Designing a minibinder against a putative pre-16S rRNA nuclease

A proline, flanked by an isoleucine and a phenylalanine, lies in a strand at the heart of this site. The target is a putative pre-16S rRNA nuclease from the Patescibacteria group, and the binder is a helical protein of 91 residues.

Target sequence: MSDKIVKYLGIDWGEKRIGLSLGDSENKIAIPFKVVIEIDEILSAVKEEDIDEIIIGEPLAMNGDLTNKDKYLFFLEELRAEVDLPVKAFDERLSSKAADALSGDKKTKASRDAVAAMLILQSFFDRNL

Starting binder: SSSKKEEERAYIIRQIPMMLMRILMELYMIFMRNGGSEKLRRFLLKLIEGFIKFLRKLLKFFKKKGNNKSMVRFLRRIISKAKRLKEFVEQ

Folding the sequences together gives this model.
């Protein structure tokens, strides 16, 4: 029973900004990490943080633009091709709604996307671990 | 048996830092919902710093006792998370 601690990267994908969060299987507590704009920054984070598994929020088409869903699927396909680790899509409806309720000023505006990624990963922990 | 009591105590002791960290995350969410005011930021940073100090004291205690590798690793991981949260709040 060797219980390797699994390190997770949570992702809240957006066309212009991508929120990142961190967590692990030992304490199952997600924290916000940072906001990036391109996939290469995600690849760097995966390497630097020794990530074992990615949890990415899945935006729902009924509440969004069909073009936005196609862009998400393209991003997901590209991410899966670039990383050699599991990438699991996770239903983010409740997490996304909670993140939309956040307000922000200049000092916290970039944090919103990272907090959304944290809520996605925390919901995953609360449901699946 | 005394062996089972030690396991139960270790489990309970781990729950305290985990519960405190989750409370800290709830306070962070309140901070974000209230527009991230500078007063709330300073208050939250003070709480995170105090939590890190508490964890370091707990870490020192278990390192001195010896034969607590799992608890030491657990505490180091929570300290790392708290430090990362502090950095994120500071930006």
């Amino acid at each position: 029973m060797s219980d390797k601690i699994v390190k997770y990267l949570g992702i809240d994908w957006g066309e212009k900004r991508i929120g990142l969060s961190l967590g692990d299987s030992e304490n199952k507590i997600a924290i916000p990490f940072k906001v990036v704009i391109e996939i290469d920054e995600i690849l760097s984070a995966v390497k630097e943080e020794d990530i074992d598994e990615i949890i990415i929020g899945e935006p729902l088409a009924m509440n969004g633009d069909l073009t936005n869903k196609d862009k998400y699927l393209f991003f997901l396909e590209e991410l899966r091709a670039e990383v050699d680790l599991p990438v699991k899509a996770f239903d983010e409806r409740l997490s996304s709604k909670a993140a939309d309720a956040l307000s922000g000023d200049k000092k916290t505006k970039a944090s919103r996307d990272a907090v959304a990624a944290m809520l996605i990963l925390q919901s995953f922990f609360d449901r699946n671990l | 048996s005394s062996s089972k009591k030690e396991e139960e105590r270790a489990y309970i002791i781990r729950q305290i830092p985990m519960m405190l960290m989750r409370i800290l995350m709830e306070l962070y969410m309140i901070f974000m919902r209230n527009g991230g005011s500078e007063k709330l930021r300073r208050f939250l940073l003070k709480l995170i710093e105090g939590f890190i100090k508490f964890l370091r004291k707990l870490l020192k205690f278990f390192k001195k006792k010896g034969n607590n590798k799992s608890m030491v690793r657990f505490l180091r991981r929570i300290i790392s998370k708290a430090k990362r949260l502090k950095e994120f709040v500071e930006q």

That proline is target P32. The site also takes in a polar stretch around target D24, E26 and N27, and a helix bearing target V115 and M118. The binder meets these surfaces with its first and third helices. All structures here are models, and computation alone decides whether a swap helps, harms or leaves binding unchanged. Swaps are always in the binder, and each mutant is compared with the parent sequence, the best design so far.

Mutant 1. F88M sends computed binding sharply down. In the third helix, binder F88 lays its ring against target P32, F33, S111 and A114, whereas the mutant cannot be placed reliably on the target. Flexible methionine probably fails to reproduce the ring's fit and offers little in exchange.

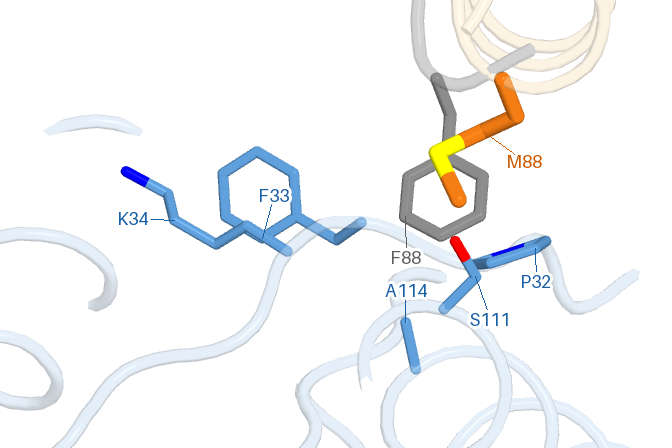
F88M near target P32, F33, S111 and A114, with the old side chain gray, the new one orange and target residues blue. Only one of the repeated predictions is pictured each time, with dashes for its possible hydrogen bonds; the description keeps to bonds found in a majority of the models.

Mutant 2. With F88S, the modelled interaction gets weaker. Of the ring's partners, serine only grazes target P32, and elsewhere binder R22 loses its salt bridge to target D126. Serine seems too short to make useful contacts from here.

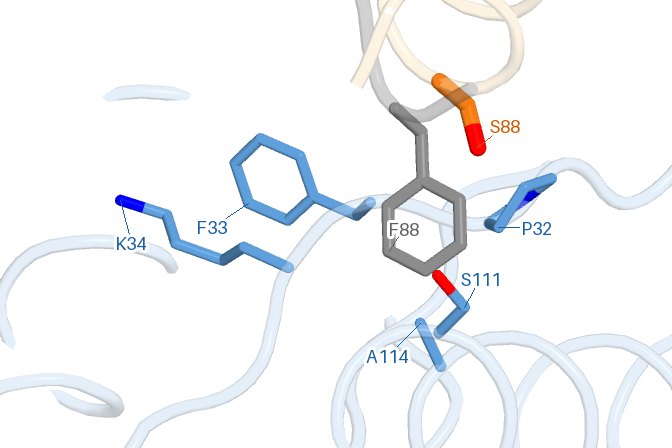
F88S beside target P32, F33, S111 and A114.

Mutant 3. M18Q ranks higher and joins the parent sequence. In the first helix, methionine merely rests against target N27, while glutamine hydrogen-bonds to that residue's backbone and also contacts target I29. An amide of similar length plausibly suits this polar edge better than a nonpolar chain.

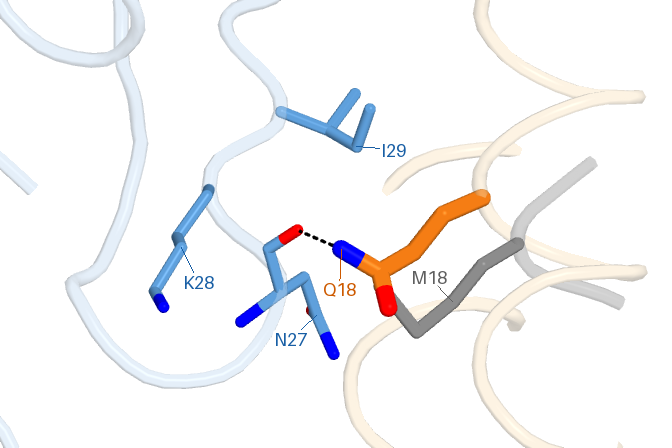
M18Q with target N27, K28 and I29.

Mutant 4. P17A ranks far lower. Neither residue makes a steady target contact from this first-helix position, so direct contacts do not explain the result. Binder M25 and M32 lose contacts with target P32 and R112, respectively, which may mean that the proline shapes how the helix is presented.

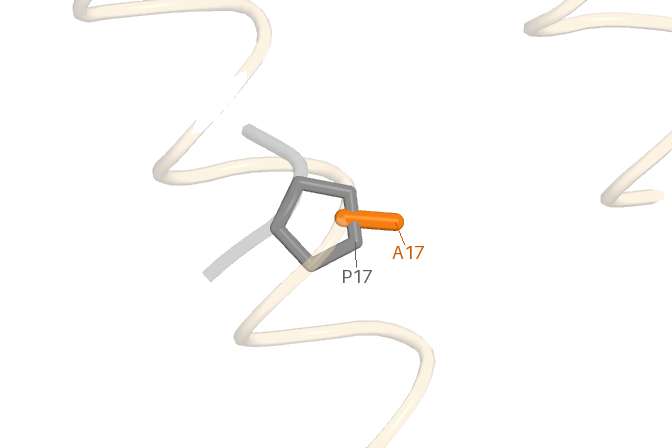
P17A, with no target residue close enough to draw.

Mutant 5. R73M and K81E together make the modelled interaction much weaker, leaving no dependable complex. In the parent's third helix, R73 forms a salt bridge with target E26, and K81 forms one with target D24. Both positive charges go, and a glutamate near D24 could add repulsion, but the two swaps cannot be judged separately.

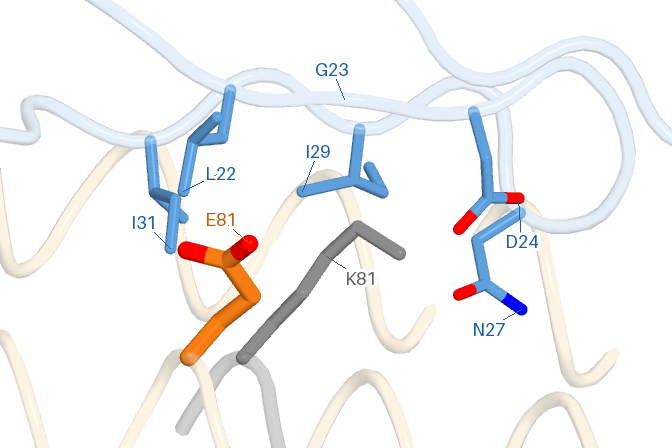
K81E laid onto the parent's pose, near target D24, N27, I29 and I31.

Mutant 6. Under M29I and G35R, computed binding falls steeply and the binder's placement becomes uncertain. Binder M29 normally reaches target V115 and L119, while the loop residue G35 brushes target D105 and K107. Branched isoleucine may fit the target helix poorly, or arginine may crowd the loop and repel K107.

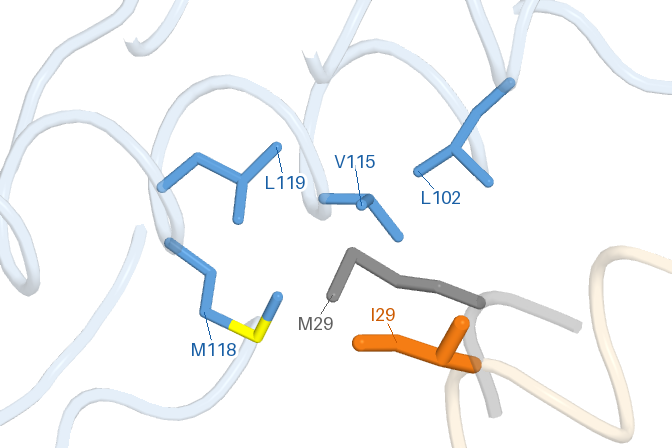
M29I facing target L102, V115, M118 and L119.

Mutant 7. The pair R33K and I78V ranks much lower. Binder R33 lies against target A101 and binder I78 against target N27, and their shorter replacements hardly reach these partners. Both swaps are conservative, yet lost reach at one or both positions may be enough to loosen the fit.

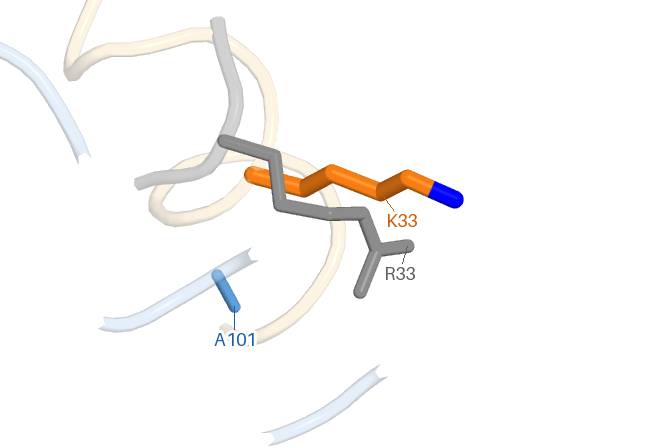
R33K next to target A101.

Mutant 8. M29E, R33V and G35M bring a large drop in computed binding, and no convincing arrangement emerges. Glutamate puts a charge where binder M29 meets nonpolar target V115 and L119. That is a plausible cost, but valine also shortens the side chain facing target A101, and methionine adds bulk to the glycine loop.

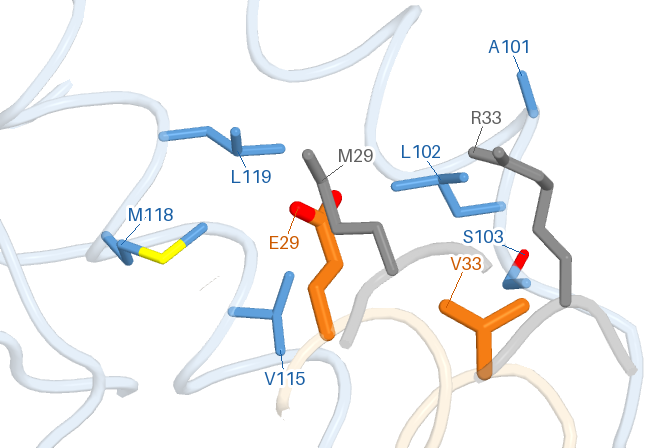
M29E and R33V near target A101, L102, V115, M118 and L119.

Mutant 9. With R84H and Q91L, computed binding goes down. Third-helix R84 contacts target L22 and I31 and forms a salt bridge with target E49, whereas histidine contacts target I31 and F33 without that bridge. Binder Q18 also loses its hydrogen bond. Position 91 has no steady contact in either form, though its swap may still contribute.

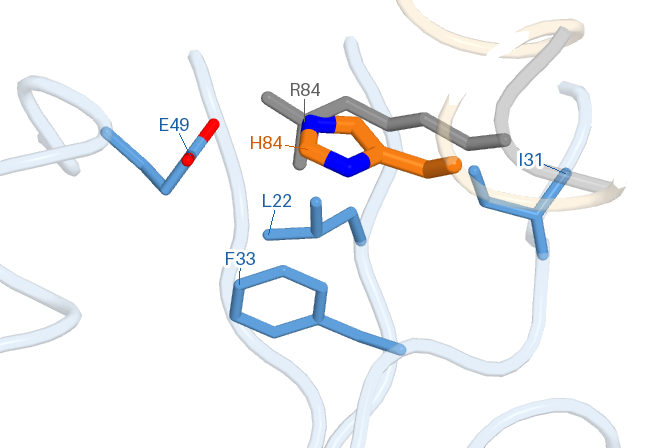
R84H among target L22, I31, F33 and E49.

Mutant 10. R22Y weakens the modelled interaction. From the first helix, arginine lies along target I29 and Q122 and pairs with target D126, while tyrosine only skims I29. The rigid ring apparently cannot follow the path of the long, charged chain.

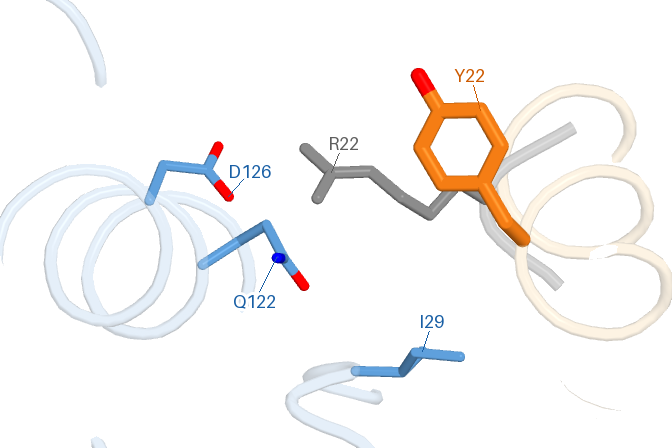
R22Y with target I29, Q122 and D126.

Mutant 11. Combining M29L, F61E and F88N gives a far lower rank and no trustworthy binding geometry. The swaps alter two contact points at once, binder M29 on target V115 and L119 and binder F88 around target P32. Binder F61, in the second helix, has no steady target contact, but a charge there might disturb the fold. No single swap can be blamed.

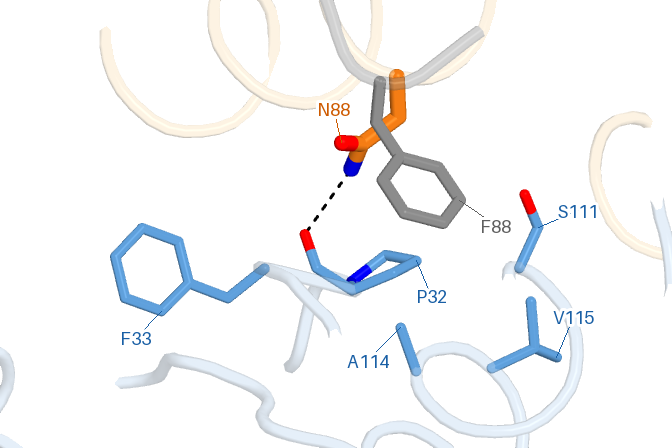
F88N near target P32, F33, S111, A114 and V115.

Mutant 12. For R22K, G36A and R84E, computed binding drops heavily, and the model finds no reliable docking. Glutamate replaces the arginine paired with target E49, which could turn attraction into repulsion. The other swaps change the partner of target D126 and a loop glycine near target T108, so the cause remains open.

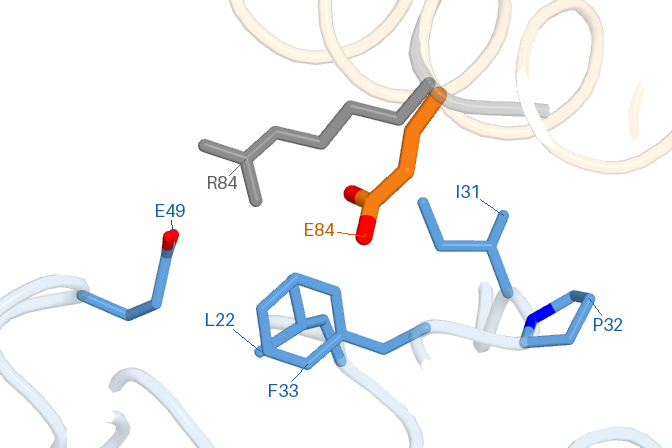
R84E laid onto the parent's pose, near target L22, I31, F33 and E49.

Mutant 13. K81M with R84H makes the modelled interaction much stronger, and both swaps are carried forward. Methionine gives up the lysine's salt bridge to target D24 but stays against target N27, I29 and I31. Histidine contacts target L22 and F33 and hydrogen-bonds to target E49. Binder Q18 and R22 now both hydrogen-bond to target N27, with R22 leaving target D126. Less charge may suit this largely nonpolar strand surface. Since R84H also appears in the lower-ranking mutant 9, its effect seems to depend on the accompanying swap.

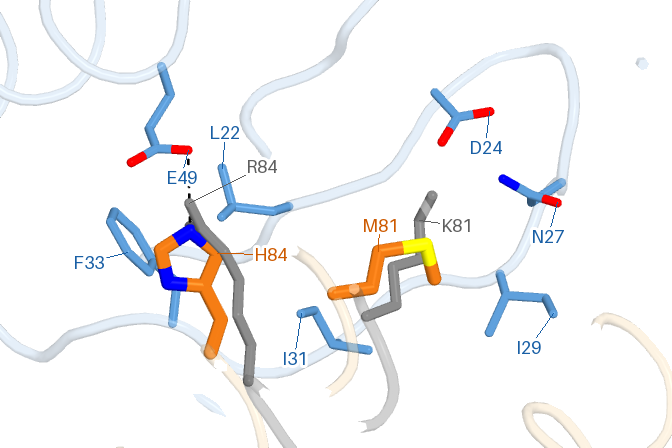
K81M and R84H with target L22, D24, N27, I29, I31, F33 and E49.

Mutant 14. S37N ranks far lower. Binder S37 sits in a loop with no steady target contact, yet the mutant has no credible placement. The contacts offer no explanation, though a change in loop shape is possible.

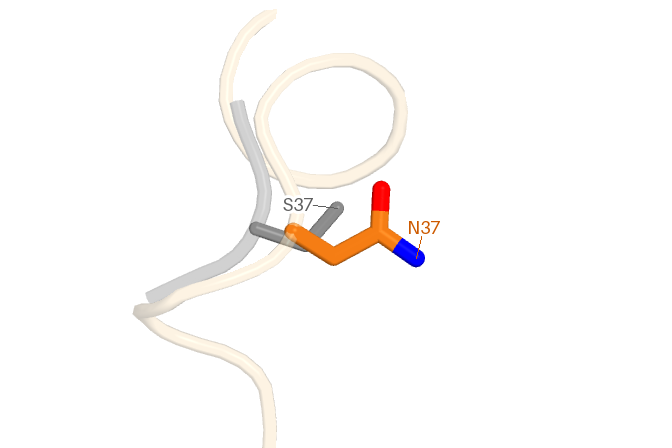
S37N laid onto the parent's pose, with no target residue close enough to draw.

Mutant 15. R33I plus G35S greatly weakens the modelled interaction, and the complex becomes uncertain. In the parent, binder R33 only brushes target L102, and binder G35 lightly meets target S103, D105 and T108. Such faint contacts suggest that the cost lies in the shape of the turn out of the first helix, where glycine allows unusual backbone angles.

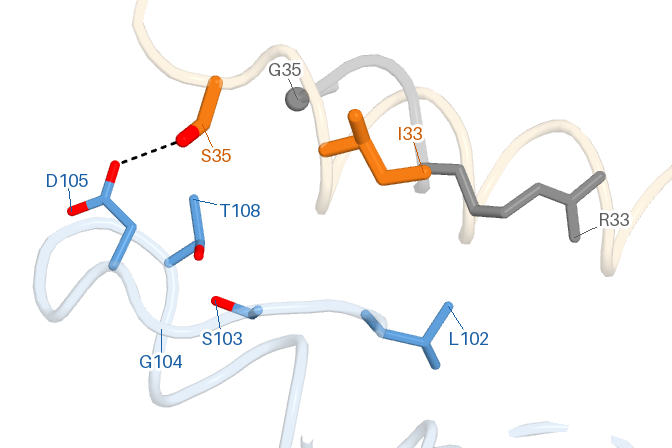
G35S and R33I near target L102, S103, D105 and T108.

Mutant 16. With R14K, M25I and F88N, computed binding goes up, and all three enter the parent sequence. Lysine keeps the salt bridge to target E26, and isoleucine keeps the contact with target I31. Asparagine gives up the ring's contacts with target S111 and A114 but hydrogen-bonds to the backbone of target P32 and F33. Those bonds are an appealing explanation, although F88N is never tested alone and also occurs in the much lower-ranking mutant 11.

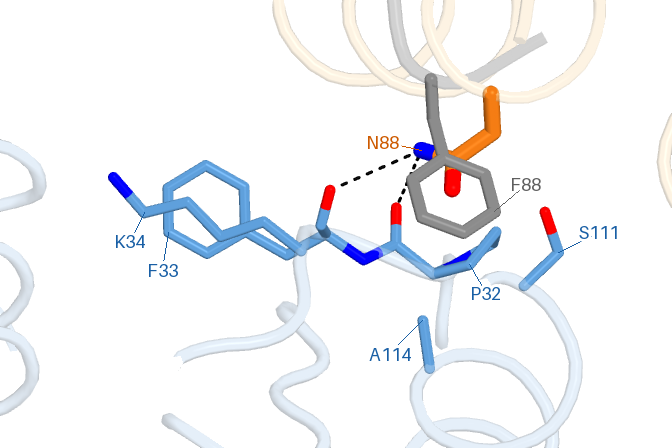
F88N alongside target P32, F33, S111 and A114.

Mutant 17. G36A leaves computed binding about the same, so the parent sequence stays. The loop glycine has no steady target contact, and alanine just grazes target T108. This position appears to tolerate a methyl group without benefiting from it.

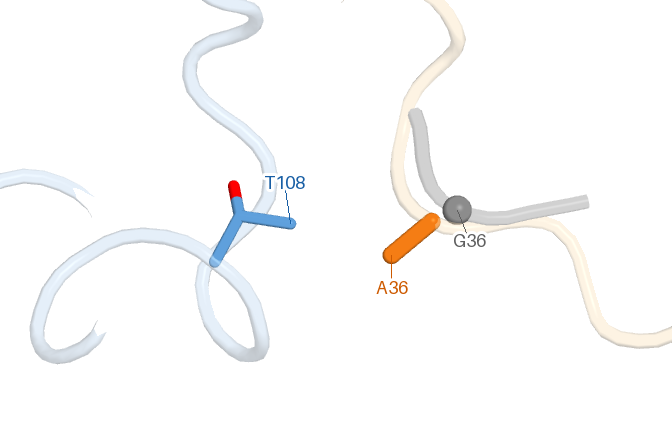
G36A beside target T108.

The best design is mutant 16, which carries R14K, M18Q, M25I, K81M, R84H and F88N. It ranks far higher than the start, and its interface is predicted with confidence.

Final binder: SSSKKEEERAYIIKQIPQMLMRILIELYMIFMRNGGSEKLRRFLLKLIEGFIKFLRKLLKFFKKKGNNKSMVRFLRRIISMAKHLKENVEQ

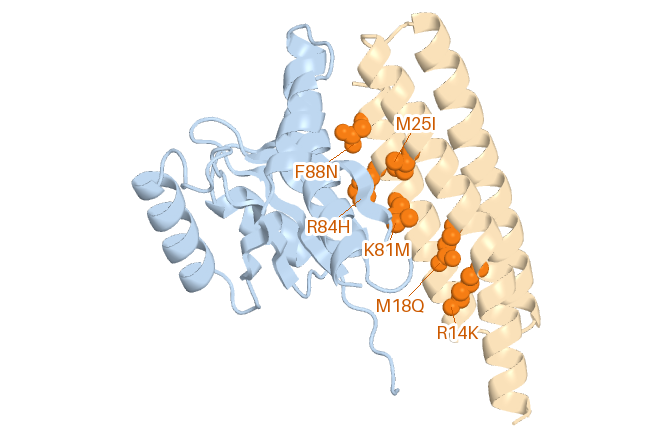
The final complex, with the target pale blue, the binder pale orange and side chains that differ from the start as orange spheres.

What does this target want? The predictions favor a largely nonpolar center, with binder M21, I25, M81 and L85 covering target I29, I31 and P32, and binder H84 against target L22, I31 and F33. Binder Y28, M29 and M32 extend this cover to the helix around target V115.

At the edges, the predictions favor polar groups with the right reach. The amide of binder Q18, the only gain traced to a single swap, meets target N27, as does binder R22. Binder K14 and R77 supply positive charge to target E26, and R77 also pairs with target D24. At binder position 88, the best design uses asparagine to bond to the strand backbone, while the original ring ranks above methionine or serine.

The same predictions argue against tyrosine at binder position 22 and against P17A and S37N, even though those last two positions make no steady contact. Glutamate at binder 81 or 84 and changes to binder M29, R33 or G35 also look unfavorable, with the caution that each is seen only alongside other swaps.